User: The target is a GntR-family regulatory protein from Streptomyces, or possibly one domain of it. What site does this antibody Fv face?

Target: MVWRAYLVQVIEFAPDRPRWRQVADVIRQRIADGTYQPGTRVPSVVEMLEEFGIATTTGQKVHRGLRSEGLIYTESGMGSFVSRNAAEILKAAARSSDGS

Starting antibody: VH: QVQLVQSGAEVKKPGASVKVSCKASGYTSISYEANWVRQAPGQGLEWMGWIDSDDGDTNYAQKVQGRVTMTADTSTSTAYMDLRSLRSDDTAVYYCAREVVGRGVKYGSGFTVWGQGTTVTVSS VL: DIVMTQTPLSLSVTPGQPASISCKSSQSLLYDEDTGLLYWYLQKPGQPPQLLIYEVSNRFSGVPDRFSGSGSGTDFTLKISRVEAEDVGIYYCMQLLESPATFGQGTKVEIK

In silico complex, binder last:
């Protein structure tokens, strides 16, 4: 019964989208609603493994995606942090997604 | 519990191709990435790449870029590594490796589960 | 690519004595302020590698407490407080900070 020892549900993944993107959406929402303030740390790859049940390499994809959007920045040896202009970026992205 | 079972040994000639399979048995408490690592006789471990079965994304080591294709069949929980244009220096044991993941309880990270290895011999 | 350098490459140890293996990375392996993506594996003769230590200092399930990992940034150490016969094999450090994942050259540990 390996699965029973590991099962703690935090979010339910939709089967039609990659799980790394769904985790990225959660982090993005927490940035947007102020749970993660500018200049504060976002979850590490280890913390995402613990919270979401994704591998550390998948967590690296989450961070890479958020970083490529400009929503987080990484300081070597310290972690990844919410960008100062994250709210502007999210506002601009919301206007663009209305057209797709 | 979670096991990775690989296909059997292969003997190939230079210029041929080999396709190694790695079937996960057990439950979905492993990563979506299957990693491939090889080891030439008497040598160290060399990472070859990974396949993310969730979206089909791949990342290959530069040394094998252009000669390798990694795929996954989620319906059979099986990952594949296809290496083409084989050379004698591709002679190695090929391993698949994955992370065990679990929400709320951490048992580790990194390559926590390894297949038994597949010996590929390339000789004329 | 992050280069991982192990020393020594070979180690002969009297049973019951300590052993120490060094691993140095060409760049910092800290992903977060406390988290280093540095791993130790043991490959016993005829077996696939098995995880000993994850994230610098955490013993994997079932690993005896005579194994300990330490280090920070670019310098890492695996210690075996009292070497036993079952500890024979090749020890590898590995980084998982970025692709490609890279291994040290290996350290062969023998008894005697």
């Amino acid at each position: 019964m390996v699965w029973r020892a590991y099962l703690v549900q935090v979010i339910e993944f939709a089967p039609d989208r990659p799980r790394w993107r769904q985790v990225a959406d959660v982090i993005r929402q927490r940035i947007a609603d102020g749970t993660y303030q500018p200049g504060t740390r976002v979850p590490s790859v280890v913390e995402m493994l613990e919270e979401f049940g994704i591998a550390t390499t998948t967590g690296q994809k989450v961070h890479r995606g958020l970083r490529s959007e400009g929503l987080i920045y990484t300081e070597s040896g310290m972690g990844s942090f919410v960008s100062r202009n994250a709210a502007e970026i999210l506002k601009a992205a919301a206007r663009s997604s209305d057209g797709s | 519990q979670v096991q990775l079972v690989q296909s059997g040994a292969e003997v190939k000639k230079p210029g041929a191709s080999v396709k190694v399979s790695c079937k996960a048995s057990g439950y979905t408490s492993i990563s979506y990435e299957a990693n491939w690592v090889r080891q030439a006789p008497g040598q160290g471990l060399e990472w070859m790449g990974w396949i993310d079965s969730d979206d089909g994304d791949t990342n290959y080591a530069q040394k094998v870029q252009g000669r390798v294709t990694m795929t996954a069949d989620t319906s059979t929980s099986t990952a594949y590594m296809d290496l083409r244009s084989l050379r004698s220096d591709d002679t190695a044991v090929y391993y698949c490796a994955r992370e065990v993941v679990g929400r709320g309880v951490k048992y580790g990270s990194g390559f926590t589960v390894w297949g038994q290895g597949t010996t590929v011999t390339v000789s004329s | 690519d992050i280069v991982m350098t192990q020393t020594p490459l070979s180690l002969s140890v009297t049973p019951g004595q300590p052993a120490s293996i060094s691993c140095k990375s060409s760049q910092s392996l800290l992903y977060d302020e406390d988290t280093g993506l540095l791993y130790w594996y043991l490959q016993k003769p005829g077996q696939p590698p098995q995880l000993l230590i994850y994230e610098v200092s955490n013993r994997f399930s079932g690993v005896p407490d005579r194994f300990s990992g330490s280090g920070s940034g670019t310098d890492f150490t695996l210690k075996i407080s009292r070497v036993e016969a079952e500890d024979v094999g090749i020890y590898y450090c590995m980084q998982l900070l970025e692709s490609p994942a890279t291994f040290g050259q290996g350290t062969k540990v023998e008894i005697k």

Advisor: The site consists mostly of helices and loops, mixing basic side chains with threonines, small hydrophobic patches and some glutamates. HC and LC mark the antibody's heavy and light chains, each numbered sequentially. All structures and binding changes here are computational predictions, not experimental observations.

User: Would LC Leu30Phe with LC Tyr31Asn be expected to raise or lower binding, relative to the starting parent sequence?

Advisor: Lower it, most likely. LC Leu30 rests against target Gly77, while LC Tyr31 lies against target Val45 and His63 and hydrogen-bonds to the histidine. The variant has no reliable modelled placement, but asparagine may be too short to replace those tyrosine contacts.

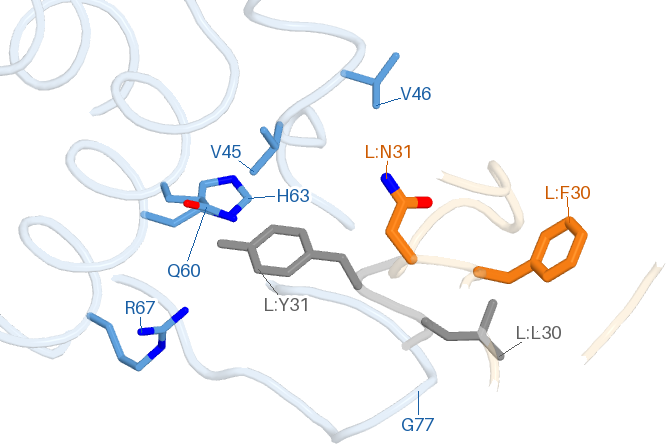
LC Tyr31Asn and Leu30Phe near target Val45, His63 and Gly77, with old side chains gray, new ones orange and target residues blue. Dashes in these pictures mark polar contacts in a single prediction; the discussion ignores those that don't recur across predictions.

User: Does the LC Leu37Lys variant bind more tightly than the parent sequence?

Advisor: No; predicted binding is much weaker. LC Leu37 only grazes target Val45, and the variant cannot be placed with confidence. A charge may be poorly tolerated beside that hydrophobic side chain.

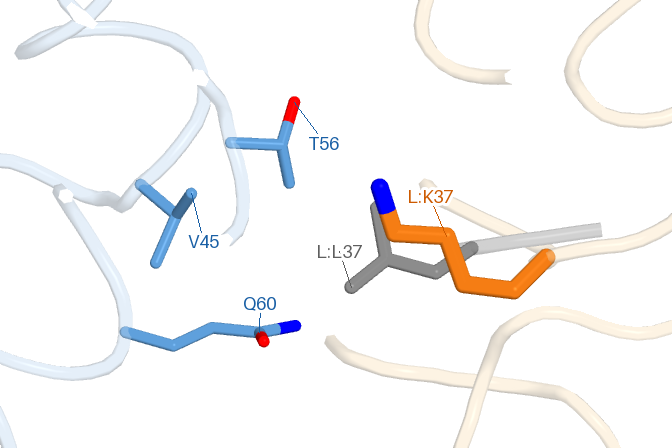
LC Leu37Lys near target Val45, Thr56 and Gln60.

User: What happens to binding if we go with HC Asp55Pro?

Advisor: It is predicted to get much weaker. HC Asp55 touches target Pro18, hydrogen-bonds to Trp20 and forms a salt bridge with Lys61. The new arrangement is uncertain, but proline's side chain can supply neither polar interaction.

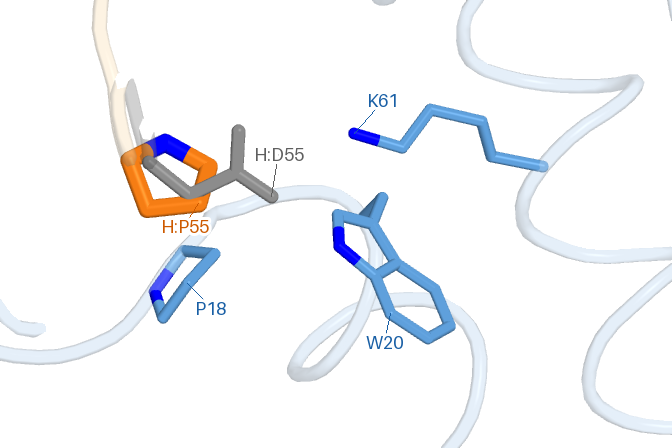
HC Asp55Pro, overlaid on the parent complex, near target Pro18, Trp20 and Lys61.

User: True or false: HC Ser29Gly with HC Asp55Ala would favor binding.

Advisor: False; it is expected to strongly disfavor binding. No dependable complex emerges. HC Ser29 has no stable target contact, so the likelier cause is again removal of the carboxylate that engages target Trp20 and Lys61, though the substitutions are not separated.

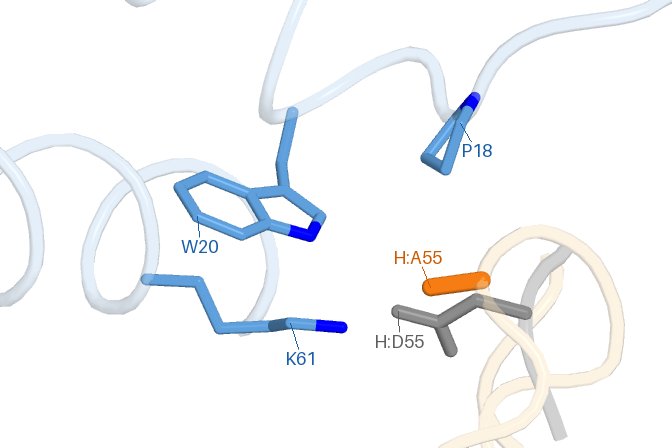
HC Asp55Ala near target Pro18, Trp20 and Lys61.

User: Would LC Tyr31Thr alone be expected to raise or lower binding?

Advisor: Lower it, most likely by a lot. The variant's position is unresolved, but short, branched threonine probably cannot span target Val45 and His63 as tyrosine does.

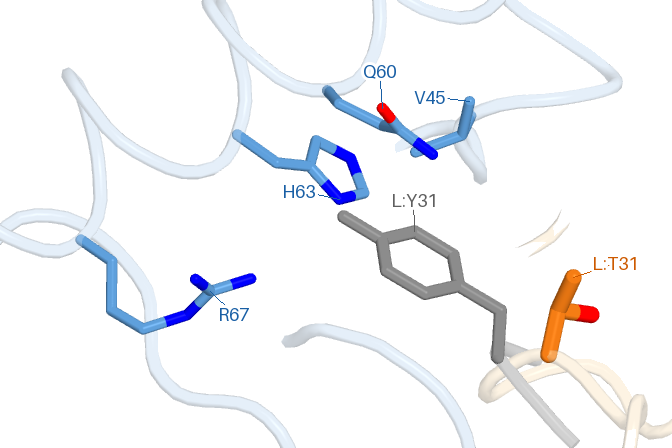
LC Tyr31Thr near target Val45 and His63.

User: Does pairing LC Tyr31Thr with HC Gly102Val give tighter binding than the parent sequence?

Advisor: No; computed binding is again much weaker. HC Gly102 only brushes target Leu49, Glu50 and Gly53. With no trustworthy structure, valine's own effect is unclear, but it does not rescue the threonine variant.

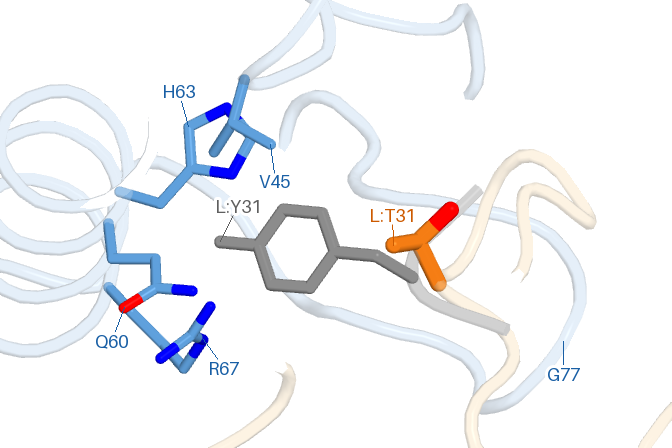
LC Tyr31Thr, overlaid on the parent complex, near target Val45 and His63.

User: What happens with HC Ser29Met and HC Arg103Ile?

Advisor: Predicted binding gets much weaker. HC Ser29 has no regular partner, whereas HC Arg103 hydrogen-bonds to the backbone of target Ile11 and leans on Phe52. Isoleucine's side chain cannot donate that bond, which may contribute, although the variant's contacts are uncertain.

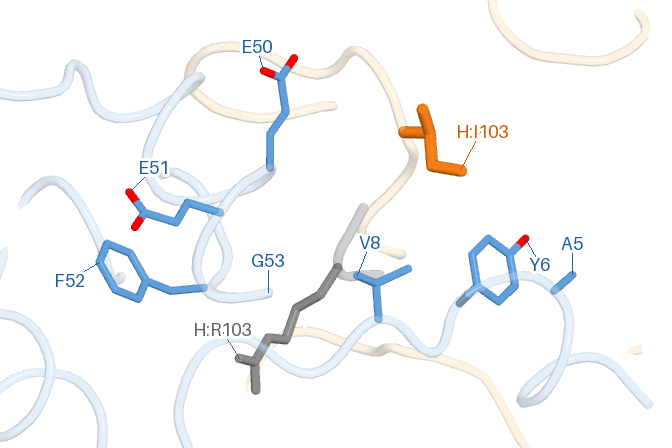
HC Arg103Ile, overlaid on the parent complex, near target Glu50, Glu51 and Phe52.

User: True or false: LC Leu30Val with LC Tyr31Glu would favor binding.

Advisor: True, and the predicted gain is large. LC Val30 has a lighter touch on target Gly77 than leucine has. LC Glu31 trades tyrosine's contacts with target Val45 and His63 for packing against Ser44 and Gly79. Elsewhere, HC Asp57 gains a salt bridge to target Arg64, and HC Glu99 packs against target Thr56. Flexible, polar glutamate may suit this alternative spot and let the antibody settle differently, though neither substitution can be credited alone. Both enter the parent sequence.

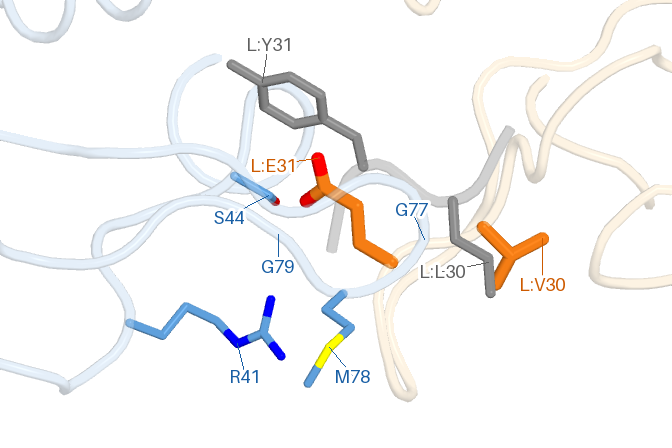
LC Tyr31Glu and Leu30Val near target Ser44, Gly77 and Gly79, with the old binder overlaid on the new complex.

User: Would HC Ile30Thr with LC Ala101Tyr be expected to raise or lower binding from there?

Advisor: Raise it, most likely. Neither old residue contacts the target consistently. HC Thr30 now skims target Arg19 and Gly53, while LC Tyr101 packs against target Thr57 and hydrogen-bonds to Gln60, plausibly filling space that alanine leaves empty. HC Val101 and HC Lys106 pick up target Leu49, although HC Val101 leaves target Ala55 and HC Glu33 loses its packing against target Thr57. Both substitutions are carried forward.

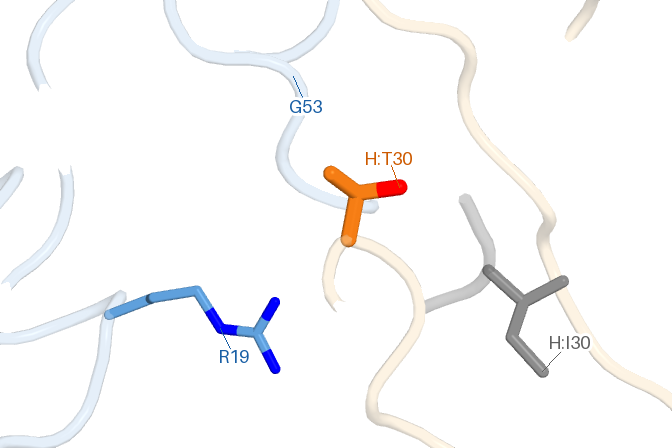
HC Ile30Thr near target Arg19 and Gly53, with the old binder overlaid on the new complex.

User: Does the variant with HC Asp52Trp and LC Leu37Val bind more tightly?

Advisor: No; predicted binding is far weaker, with no reliable placement. HC Asp52 forms a salt bridge with target Lys61, which bulky, neutral tryptophan cannot keep. Shortening LC Leu37, which lightly touches target Val45 and Val46, may also cost something.

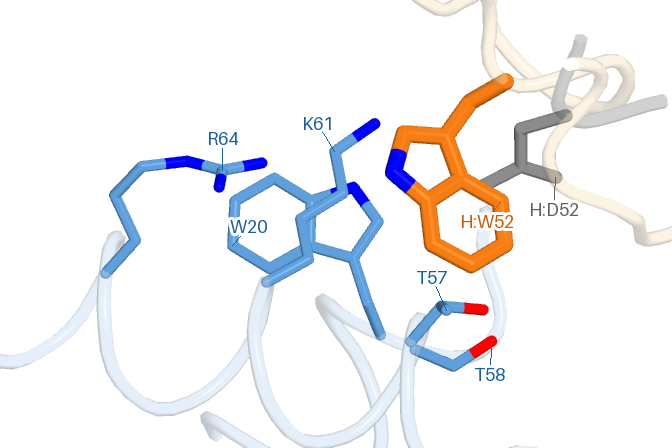
HC Asp52Trp near target Trp20, Thr58 and Lys61.

User: What happens if we go with HC Tyr32Thr and LC Glu31Tyr?

Advisor: Modelled binding gets weaker. HC Thr32 still packs against target Arg19. LC Tyr31 recovers its hydrogen bond to target His63, but gives up glutamate's contact with target Ser44 and its bonds to the backbones of Val45 and Gly79. That fits a preference for glutamate, though the HC substitution may contribute.

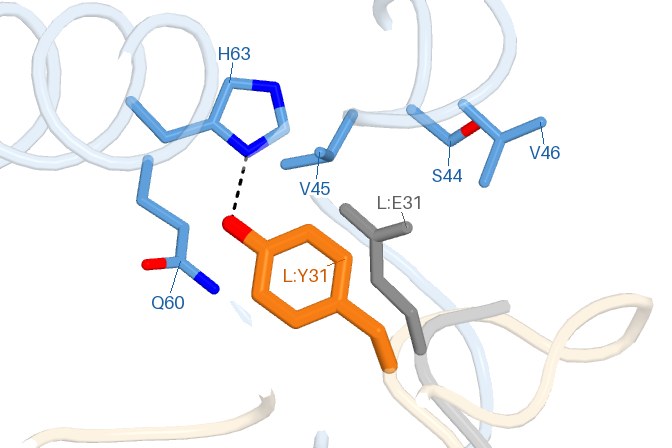
LC Glu31Tyr near target Ser44, Val45 and His63.

User: True or false: HC Asp55Glu with LC Asp32Glu would favor binding.

Advisor: False; it is predicted to disfavor binding. HC Glu55 retains target Pro18, Trp20 and Lys61 as partners. LC Glu32 escapes the like charge of target Glu47, gaining a salt bridge to Arg41 and a backbone hydrogen bond with Gly77. These changes look helpful, and packing elsewhere is both gained and lost, so the contacts do not explain the decline.

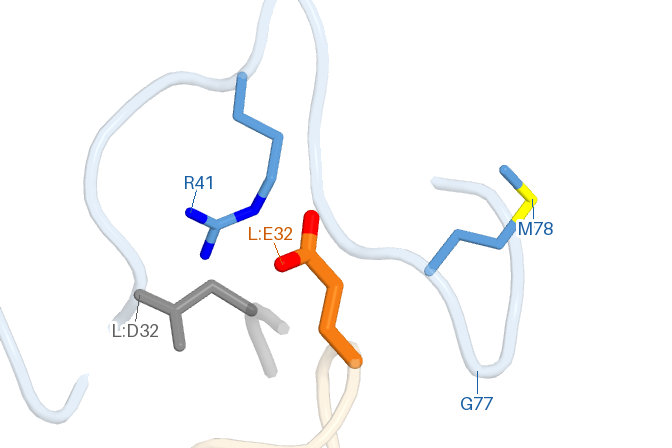
LC Asp32Glu near target Arg41 and Gly77, with the old binder overlaid on the new complex.

User: Would HC Thr30Gln be expected to raise or lower binding?

Advisor: Neither; it would likely leave binding about the same. Glutamine loses threonine's faint contacts with target Arg19 and Gly53, suggesting that they matter little. The parent sequence keeps threonine.

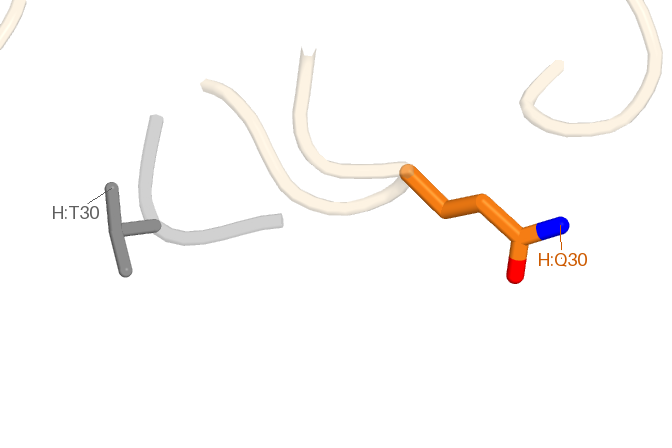
HC Thr30Gln, with the old binder overlaid on the new complex and no target residue close enough to draw.

User: Does the HC Asp54Thr variant bind more tightly?

Advisor: No; predicted binding is weaker. HC Asp54 sits against target Pro18 and holds Arg19 through both a salt bridge and a hydrogen bond to its backbone. Threonine keeps only a glancing contact with that proline, so this trial suggests that the carboxylate matters.

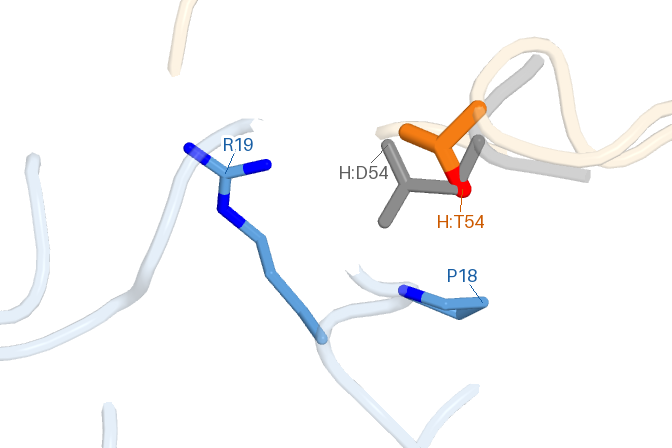
HC Asp54Thr near target Pro18 and Arg19.

User: What happens with HC Ser29Trp?

Advisor: Nothing really; predicted binding is roughly unchanged. Serine just reaches target Arg19, and tryptophan finds no lasting partner. LC Glu33 also loses its salt bridge to target Arg41, apparently at little cost. The parent sequence stays as it is.

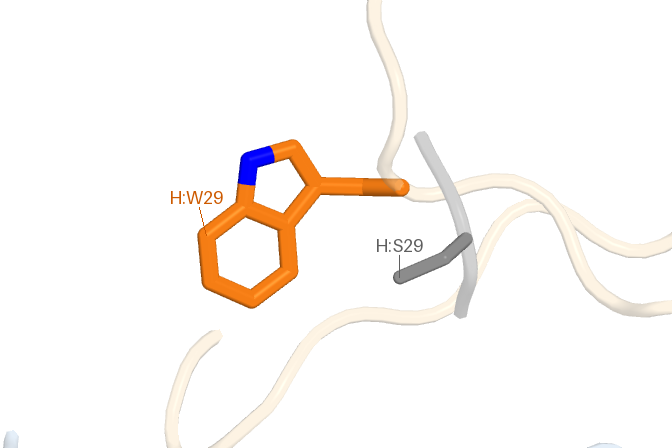
HC Ser29Trp, with the old binder overlaid on the new complex and no target residue close enough to draw.

User: True or false: HC Gly102Thr with LC Leu97Phe would favor binding.

Advisor: False; binding is expected to be essentially unaffected. Neither residue at HC 102 steadily engages the target. LC 97 hydrogen-bonds to target Gln60 through its own backbone, which probably explains why phenylalanine serves as well as leucine. Neither substitution is kept.

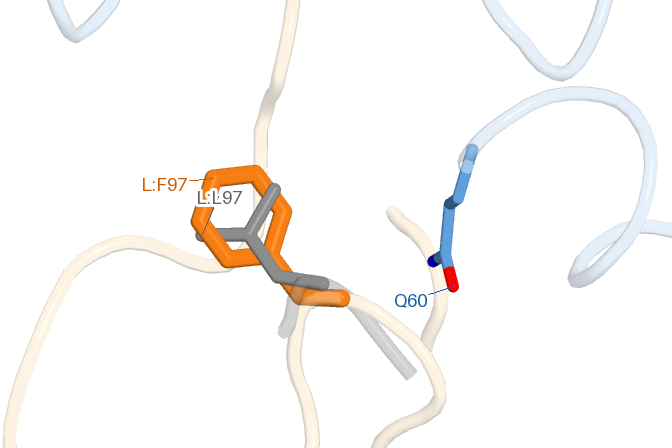
LC Leu97Phe near target Gln60.

User: Would LC Glu33Pro be expected to raise or lower binding?

Advisor: Raise it, most likely. Proline replaces the salt bridge to target Arg41 with packing against the same residue. HC Glu33 regains packing against target Thr57, while LC Glu31 loses its backbone bond with target Gly79 and LC Thr35 leaves target Val46. Proline may help by stiffening the loop or thinning its run of negative charges. It joins the parent sequence.

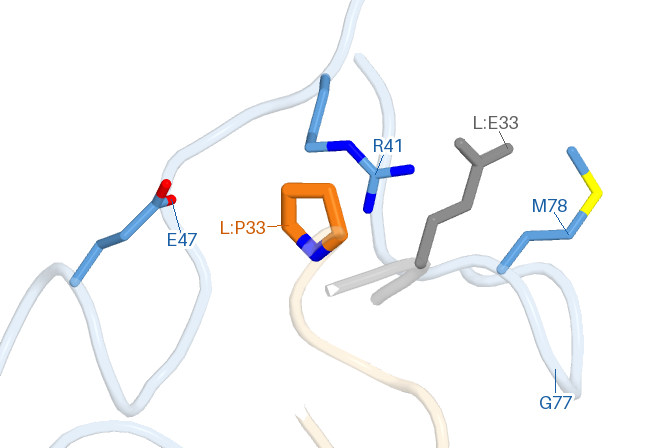
LC Glu33Pro near target Arg41 and Glu47.

User: Which design comes out best overall?

Advisor: The one carrying HC Ile30Thr and LC Leu30Val, Tyr31Glu, Glu33Pro and Ala101Tyr. It is predicted to bind far better than the start, and its interface is modelled with confidence.

Final antibody: VH: QVQLVQSGAEVKKPGASVKVSCKASGYTSTSYEANWVRQAPGQGLEWMGWIDSDDGDTNYAQKVQGRVTMTADTSTSTAYMDLRSLRSDDTAVYYCAREVVGRGVKYGSGFTVWGQGTTVTVSS VL: DIVMTQTPLSLSVTPGQPASISCKSSQSLVEDPDTGLLYWYLQKPGQPPQLLIYEVSNRFSGVPDRFSGSGSGTDFTLKISRVEAEDVGIYYCMQLLESPYTFGQGTKVEIK

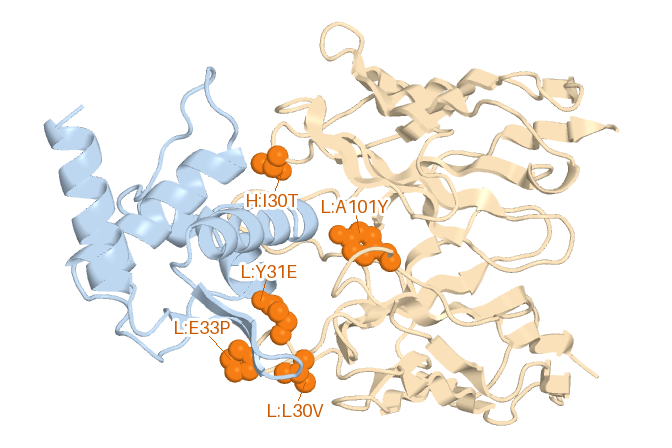
The whole final complex, with the target pale blue, the binder pale orange and side chains that differ from the start as orange spheres.

User: What does this target want from a binder?

Advisor: The predictions favor an acidic HC loop facing the target's basic patch. HC Asp52, Asp55 and Asp57 share target Lys61, HC Asp57 also reaches target Arg64, and HC Asp54 holds target Arg19. HC Glu33 and Glu99 hydrogen-bond to target Thr58 and Thr56 respectively, hydrophobic HC Val101 covers target Leu49, and HC Lys106 pairs with target Glu50, although no trial varies these four or HC Asp57.

On the LC, they favor Val30 together with Glu31 beside target Gly77, Ser44 and Val45, and compact Pro33 against target Arg41. Hydrophobic LC Leu37 stays by target Val45, and LC Tyr101, introduced alongside HC Thr30, has the reach to hydrogen-bond to target Gln60.

They argue against removing the HC carboxylates at 52, 54 and 55, putting lysine at LC 37, or using short polar residues at LC 31. Replacing HC Arg103 and lengthening HC Asp55 and LC Asp32 also fare poorly, though only paired trials test them. Larger side chains at HC 29, 30 and 102 or LC 97 bring no predicted gain.